Editing an antibody against a DUF4258 domain-containing protein

The target, a DUF4258 domain-containing protein from the Parcubacteria group: MRIYYTKHAKERMTLRKITEAMLKASLIDPDEIAYGYFGRSIVFKKFIQGVIKVVFIKEKNKQIIISVIWHSRNKKL

The starting antibody Fv: VH: DVQLQESGPGLVKPSQSLSLTCSVTGYSITDEAYWNWIRQFPGNKLEWMGYIDNEGDTNYNPSLKNRVSITRDTSKNQFFLKLNSVTAEDTARYYCTRLYLYDPYWGQGTLVTVSA VL: DIVMTQSQKFMSTSVGDRVSITCKASQNIQGFLAWYQQKPGQSPKLLIYSATSRATGVPDRFTGSGSGTDFTLTINNMKSEDLADYFCQQSYGTTLTFGAGTKLELK

The site centers on target residues A34 to I42, where two strands are joined by a loop made of F38 and G39. Strand residues K53, V55 and S67 and the helical R12 lie nearby. Binder residues are marked VH or VL and numbered sequentially along each chain. All structures and binding effects here are computed estimates that experiments would have to confirm. Each trial edits the baseline, the best design so far.

1. Problem: VH Y34 packs on target F38 and hydrogen-bonds to R40, while VH L99 rests on target Y37. What follows from changing VH Y to A at position 34 and L to P at position 99?

Solution: Predicted affinity is about the same, and the baseline stays. VH A34 has no steady target contact, P99 still meets target Y37, and VH E32 loses its salt bridge to target K53. VH L101 gains packing on target A34 and F44, which may offset these losses.

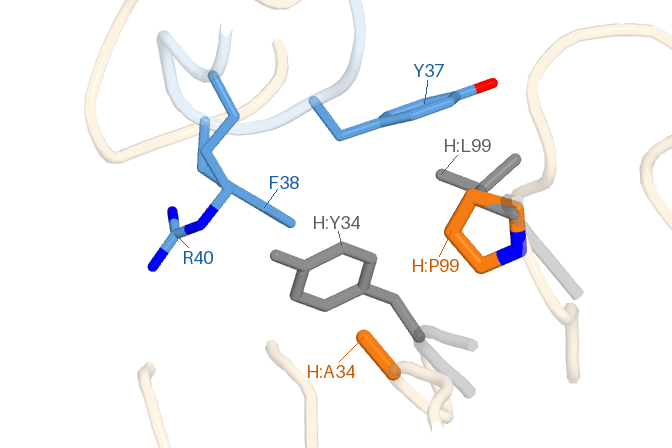
VH Y to A at position 34 and L to P at position 99 near target Y37, F38 and R40, with old side chains gray, new ones orange and the target's residues blue. Here and below, any dashes link polar atoms that lie close in one sampled model; the discussion ignores those that don't recur across predictions.

2. Problem: VH L101, in CDR-H3, lies against target I42. How does the design respond to L to D at position 101?

Solution: The edit is predicted to improve binding and enters the baseline. VH D101 keeps the I42 contact, packs on target K53 and forms a salt bridge with it, while VH E32 gives up its own bridge to K53. The likely gain is that one short side chain now serves both a hydrophobic neighbor and a charged one.

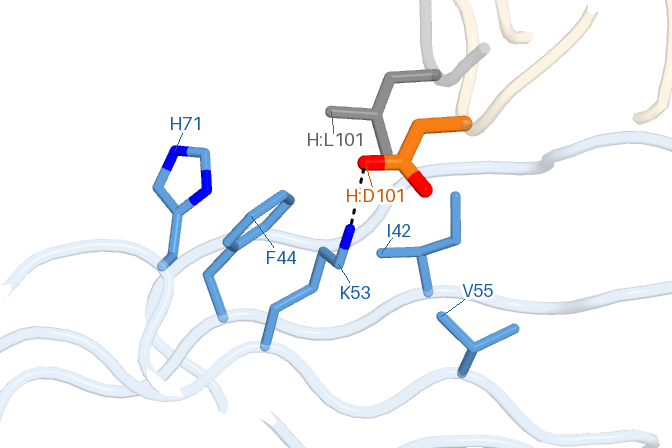
VH L to D at position 101, with target I42, F44, K53, V55 and H71.

3. Problem: VL F32, in CDR-L1, covers target Y35, G36, G39 and R40. What does F to H at position 32 do?

Solution: Predicted affinity decreases, so the edit is dropped. VL H32 retains Y35 and G39 and hydrogen-bonds to the G36 backbone, but no longer packs on G36 or R40. Elsewhere, VH E32 gains salt bridges to target R12 and R16, while VH Y100 loses its hydrogen bond to K53, VH D101 leaves I42 and VL L96 leaves Y37. Glycines leave the backbone exposed, and a smaller, more polar ring probably covers that flat surface less well.

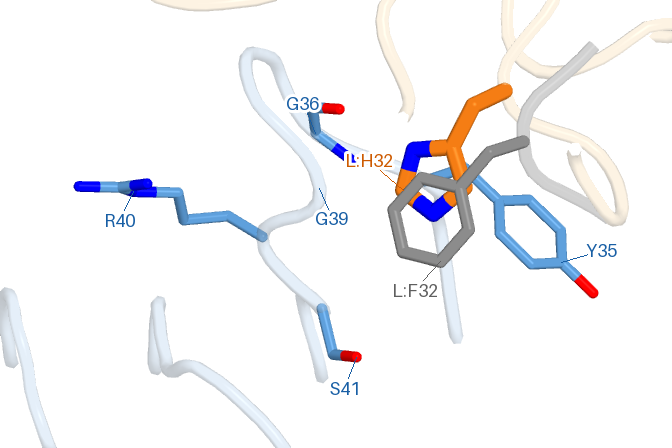
VL F to H at position 32, with target Y35, G36, G39, R40 and S41.

4. Problem: VL Y49 grazes target E32, VL Y92 makes a backbone hydrogen bond with G39, and VL L96 packs on Y37 and F38. What happens with Y to L at position 49, Y to V at position 92 and L to P at position 96?

Solution: The set is predicted to impair binding and is discarded. VL L49 has no lasting contact, and V92 keeps the backbone bond, which needs no particular side chain. VL P96 holds F38 but loses Y37. VH L99 picks up F38, and VH Y100 loses its K53 bond. Proline's shorter reach may contribute, though no edit is isolated.

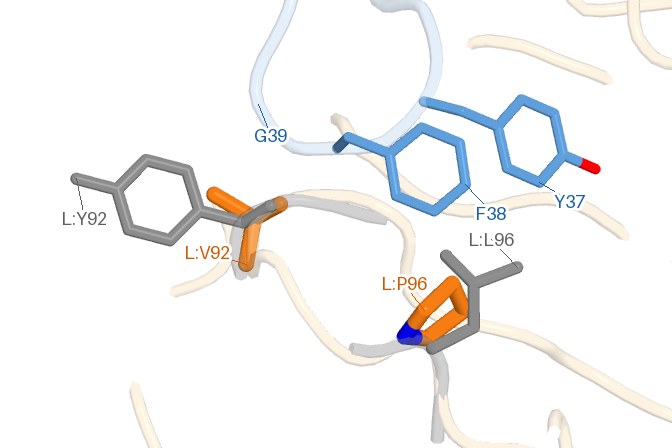
VL L to P at position 96 and Y to V at position 92, with target Y37, F38 and G39.

5. Problem: VH Y34 contacts target F38 and R40, VH Y100 hydrogen-bonds to K53, and VL F32 spans Y35, G36, G39 and R40. What comes of VH Y to W at position 34 and Y to K at position 100, with VL F to Y at position 32?

Solution: Predicted affinity decreases, and the baseline holds. VH W34 packs on Y37, F38 and R40 without the old hydrogen bond, and K100 puts a positive charge near K53. VL Y32 keeps its packing and adds hydrogen bonds to S41 and the backbone of G39 and R40. However, VH D101 leaves I42 and VL L96 leaves Y37, so the bulkier rings may shift the fit.

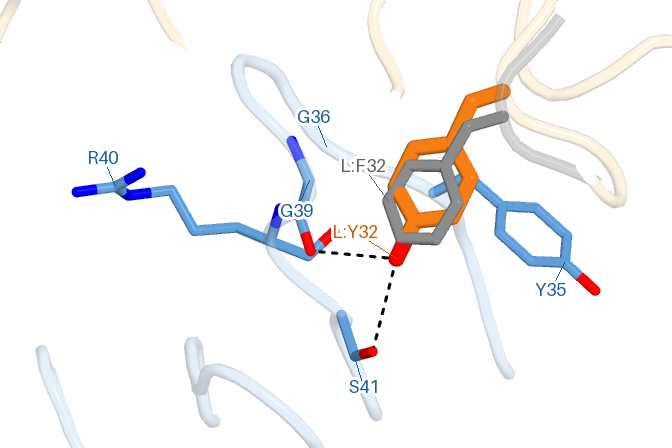
VL F to Y at position 32, with target Y35, G36, G39, R40 and S41.

6. Problem: VH E32 brushes target S67, VH L99 sits on Y37, and VL G31 lightly touches Y35. What is the effect of VH E to Q at position 32 and L to M at position 99, with VL G to V at position 31?

Solution: Predicted affinity decreases sharply, and none is kept. VH Q32, VH M99 and VL V31 pack on S67, Y37 and Y35, respectively. VH Y100 trades its K53 hydrogen bond for one to S67 and packs on K53 and V55, while VL F32 loses G36. Branched valine may disturb the neighboring ring, but the contacts do not clearly explain so large a drop.

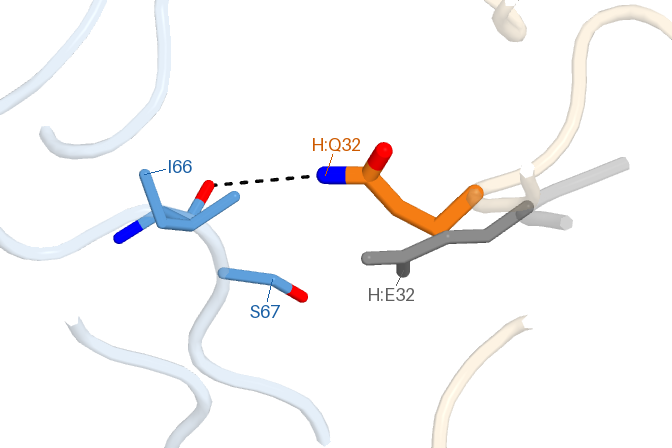
VH E to Q at position 32, with target I66 and S67.

7. Problem: VH D101 engages target I42 and K53, VH Y102 packs on A34, and VL F32 covers Y35, G36, G39 and R40. How does the design fare with VH D to L at position 101 and Y to F at position 102, plus VL F to D at position 32?

Solution: These edits are predicted to impair binding severely and are set aside. VH L101 makes only a backbone hydrogen bond to Y37, leaving K53 to VH E32, and F102 stays on A34. VL D32 reaches only Y35, a residue that VL S50 no longer holds. Undoing the earlier gain and removing the ring probably both cost something.

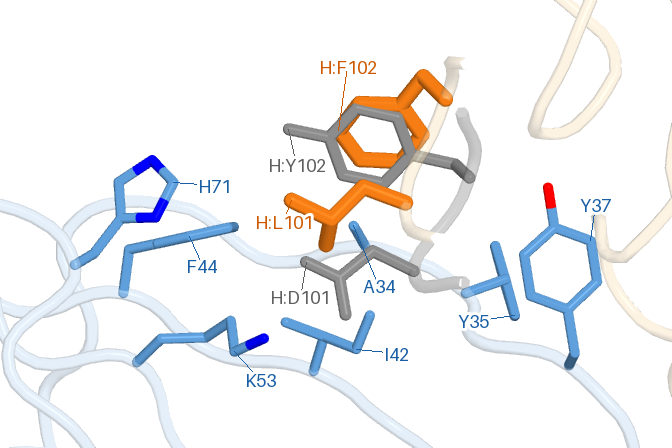
VH D to L at position 101 and Y to F at position 102, with target A34, Y35, Y37, I42, F44 and K53.

8. Problem: VH Y100 hydrogen-bonds to target K53. What does Y to E at position 100 bring?

Solution: Predicted affinity decreases, so tyrosine stays. VH E100 does form a salt bridge with K53, but VH D101 loses I42. With that lysine already paired, a second acid may pay for shedding water while crowding its like-charged neighbor.

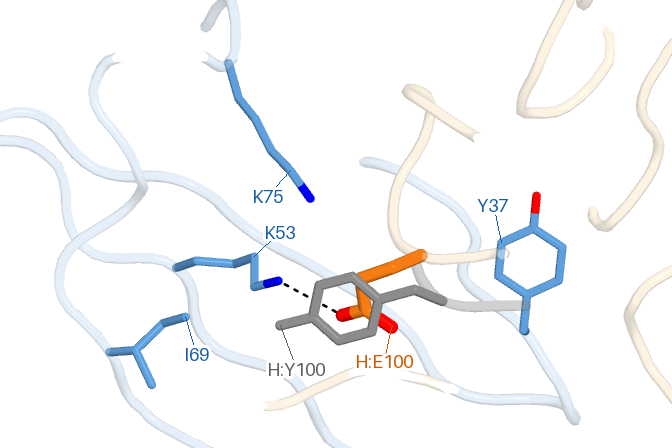
VH Y to E at position 100, with target Y37, K53, I69 and K75.

9. Problem: VH E55 just reaches target H8, VH L99 packs on Y37, and VH Y102 on A34. What results from E to Y at position 55, L to R at position 99 and Y to F at position 102?

Solution: The combination is predicted to impair binding and is not retained. VH Y55 packs on H8, R99 on Y37, and F102 on A34, I42 and F44. These fuller contacts do not explain the decline, although partly burying arginine's charge could be costly.

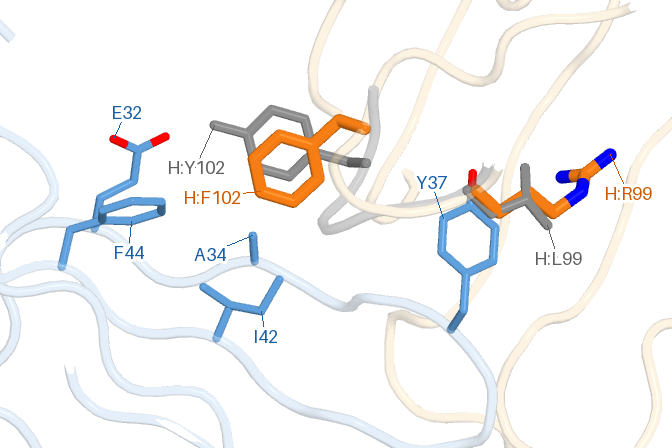
VH Y to F at position 102 and L to R at position 99, with target A34, Y37, I42 and F44.

10. Problem: VL G31 skims target Y35, and VL F32 lies across Y35, G36, G39 and R40. What follows from G to S at position 31 and F to A at position 32?

Solution: There is a large decrease in predicted affinity, and the baseline stands. Both new residues pack only on Y35. VL S50 stops packing there, VH Y100 loses its K53 bond and VH D101 leaves I42, while VH E32 pairs with target R12 and R16. Alanine cannot cover the glycines, which is the likeliest cause, although the serine is not tested separately.

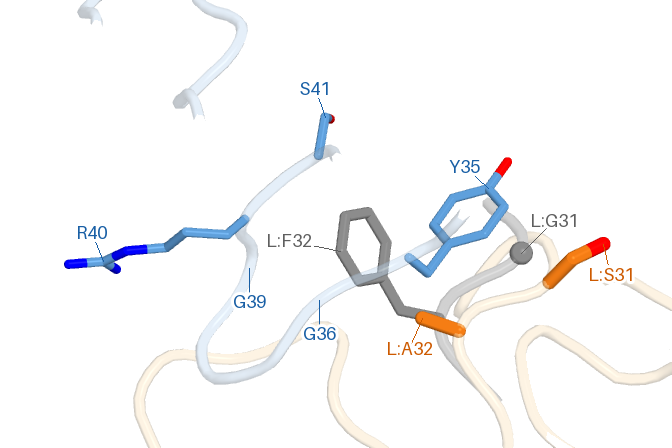
VL F to A at position 32 and G to S at position 31, with target Y35, G36, G39, R40 and S41.

11. Problem: VH L99 rests on target Y37, and VH Y102 on A34. What happens with L to M at position 99 and Y to V at position 102?

Solution: Predicted affinity increases, and both edits join the baseline. VH M99 keeps Y37, while V102 only brushes A34, Y35, G36, Y37 and I42. A smaller side chain may let CDR-H3 settle against the strand, but the contacts show no clear gain and neither edit can take the credit alone.

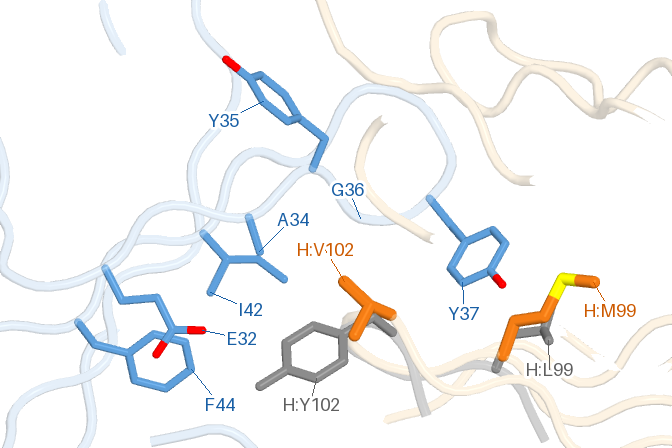
VH Y to V at position 102 and L to M at position 99, with target A34, Y35, G36, Y37 and I42.

12. Problem: VH D103 has no steady target contact, while VL S50 packs on target Y35 and hydrogen-bonds to its backbone. What is the effect of VH D to E at position 103 with VL S to D at position 50?

Solution: The pair is predicted to impair binding greatly and is dropped. VH E103 still makes no steady contact. VL D50 keeps both Y35 interactions and adds A34, yet VH Y100 loses its K53 bond, VH D101 leaves I42 and VL L96 leaves Y37. A charge pressed against this uncharged stretch may unsettle the wider interface.

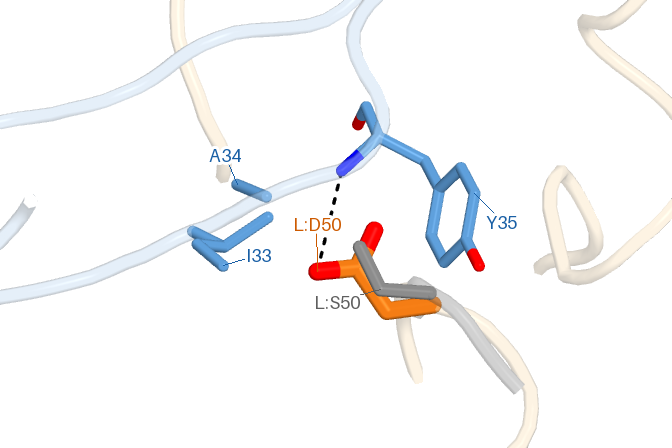
VL S to D at position 50, with target I33, A34 and Y35.

13. Problem: VH M99 packs on target Y37, VL Y49 has no lasting contact, and VL Y92 bonds to G39 backbone to backbone. What comes of VH M to L at position 99, with VL Y to F at position 49 and Y to H at position 92?

Solution: Predicted affinity is essentially unchanged, as is the baseline. VH L99 still meets Y37, VL F49 reaches target L77, and VL H92 preserves the backbone bond. Unless effects cancel, leucine and methionine seem similarly suited to VH position 99.

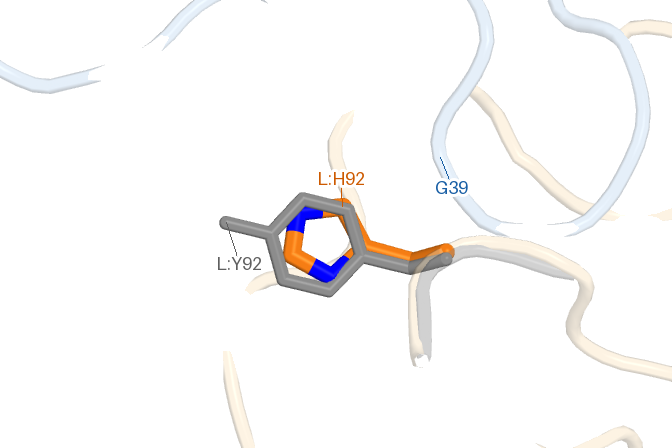
VL Y to H at position 92, with target G39.

14. Problem: VH D101 contacts target I42 and pairs with K53, VL G31 grazes Y35, and VL S50 packs on Y35 and bonds to its backbone. What results from VH D to H at position 101, with VL G to F at position 31 and S to M at position 50?

Solution: Predicted affinity decreases steeply, and all three are discarded. The model cannot place the antibody reliably, so no new contacts can be described. Removing the acid and adding bulk around Y35 are both plausible causes.

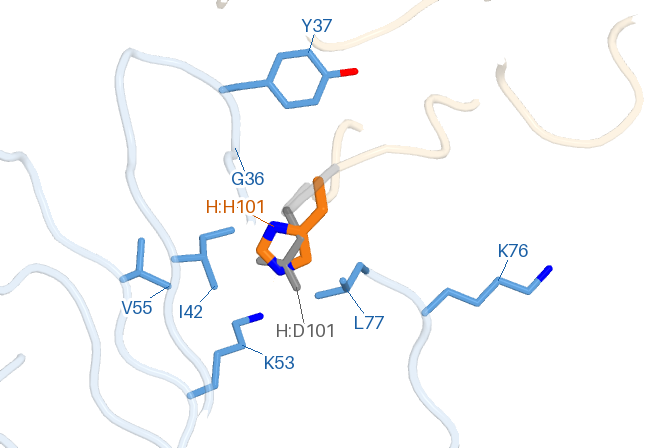
VH D to H at position 101, with target G36, Y37, I42, K53 and V55.

15. Problem: VH Y100 hydrogen-bonds to target K53, while VL Q30 and G31 lightly touch Y35. How does the design respond to VH Y to K at position 100, with VL Q to N at position 30 and G to R at position 31?

Solution: The edits are predicted to improve binding and enter the baseline. VL R31 packs on Y35, N30 still only grazes it, and VH K100 sits near the like-charged K53. Arginine can lie along an aromatic ring, and VH D101 may temper the lysines' repulsion. Both ideas are inferences, since no edit is isolated and K100 also appears in trial 5, where predicted affinity decreases.

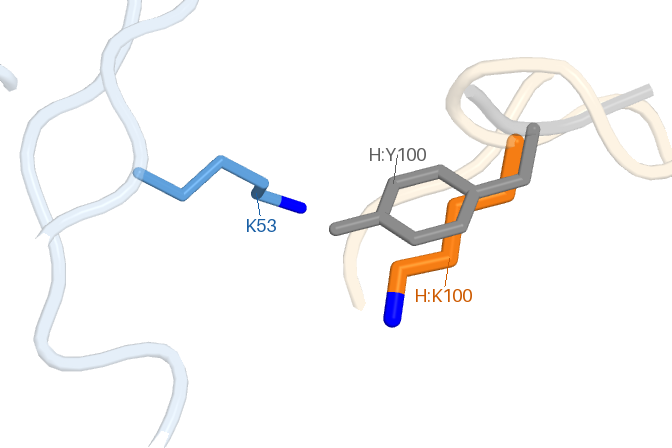
VH Y to K at position 100, with target K53.

The best design overall comes from trial 15: VH: DVQLQESGPGLVKPSQSLSLTCSVTGYSITDEAYWNWIRQFPGNKLEWMGYIDNEGDTNYNPSLKNRVSITRDTSKNQFFLKLNSVTAEDTARYYCTRMKDVDPYWGQGTLVTVSA VL: DIVMTQSQKFMSTSVGDRVSITCKASQNINRFLAWYQQKPGQSPKLLIYSATSRATGVPDRFTGSGSGTDFTLTINNMKSEDLADYFCQQSYGTTLTFGAGTKLELK

It carries VH M99, K100, D101 and V102 with VL N30 and R31. Its modelled interface is confident, and its predicted affinity is far higher than at the start.

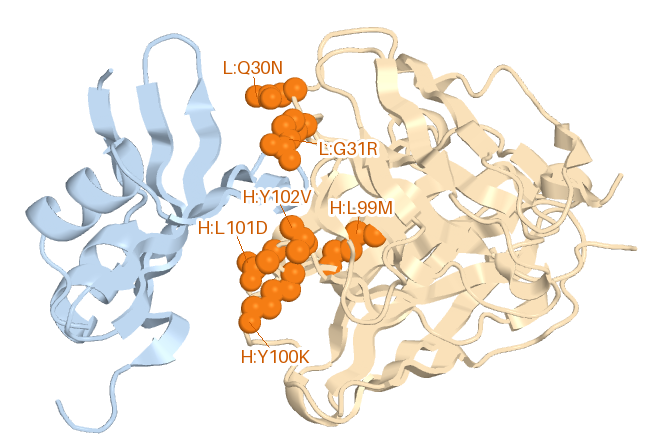
The whole final complex, with the target pale blue, the binder pale orange and side chains that differ from the start as orange spheres.

For this target, the predictions favor a close fit around Y35 to R40. Phenylalanine at VL 32 covers the glycines, and every design replacing it has lower predicted affinity. Target Y35 sits against a small, neutral VL S50 and a long VL R31. Target Y37 and F38 take hydrophobic and aromatic partners: VH M99 and VL L96 for Y37, and VH Y34, W48, Y51 and VL L96 for F38. VL S91 and Y92 hydrogen-bond to the target backbone there, and VL Y36 hydrogen-bonds to target Y37.

The clearest single preference is aspartate at VH 101, pairing with target K53 while touching I42. A compact valine appears to suit VH 102. The predictions argue against a second acid at VH 100 and, less firmly because the edits come in groups, against an acid at VL 50 or proline at VL 96. Extra contacts are a poor guide when they displace the ones already holding the site.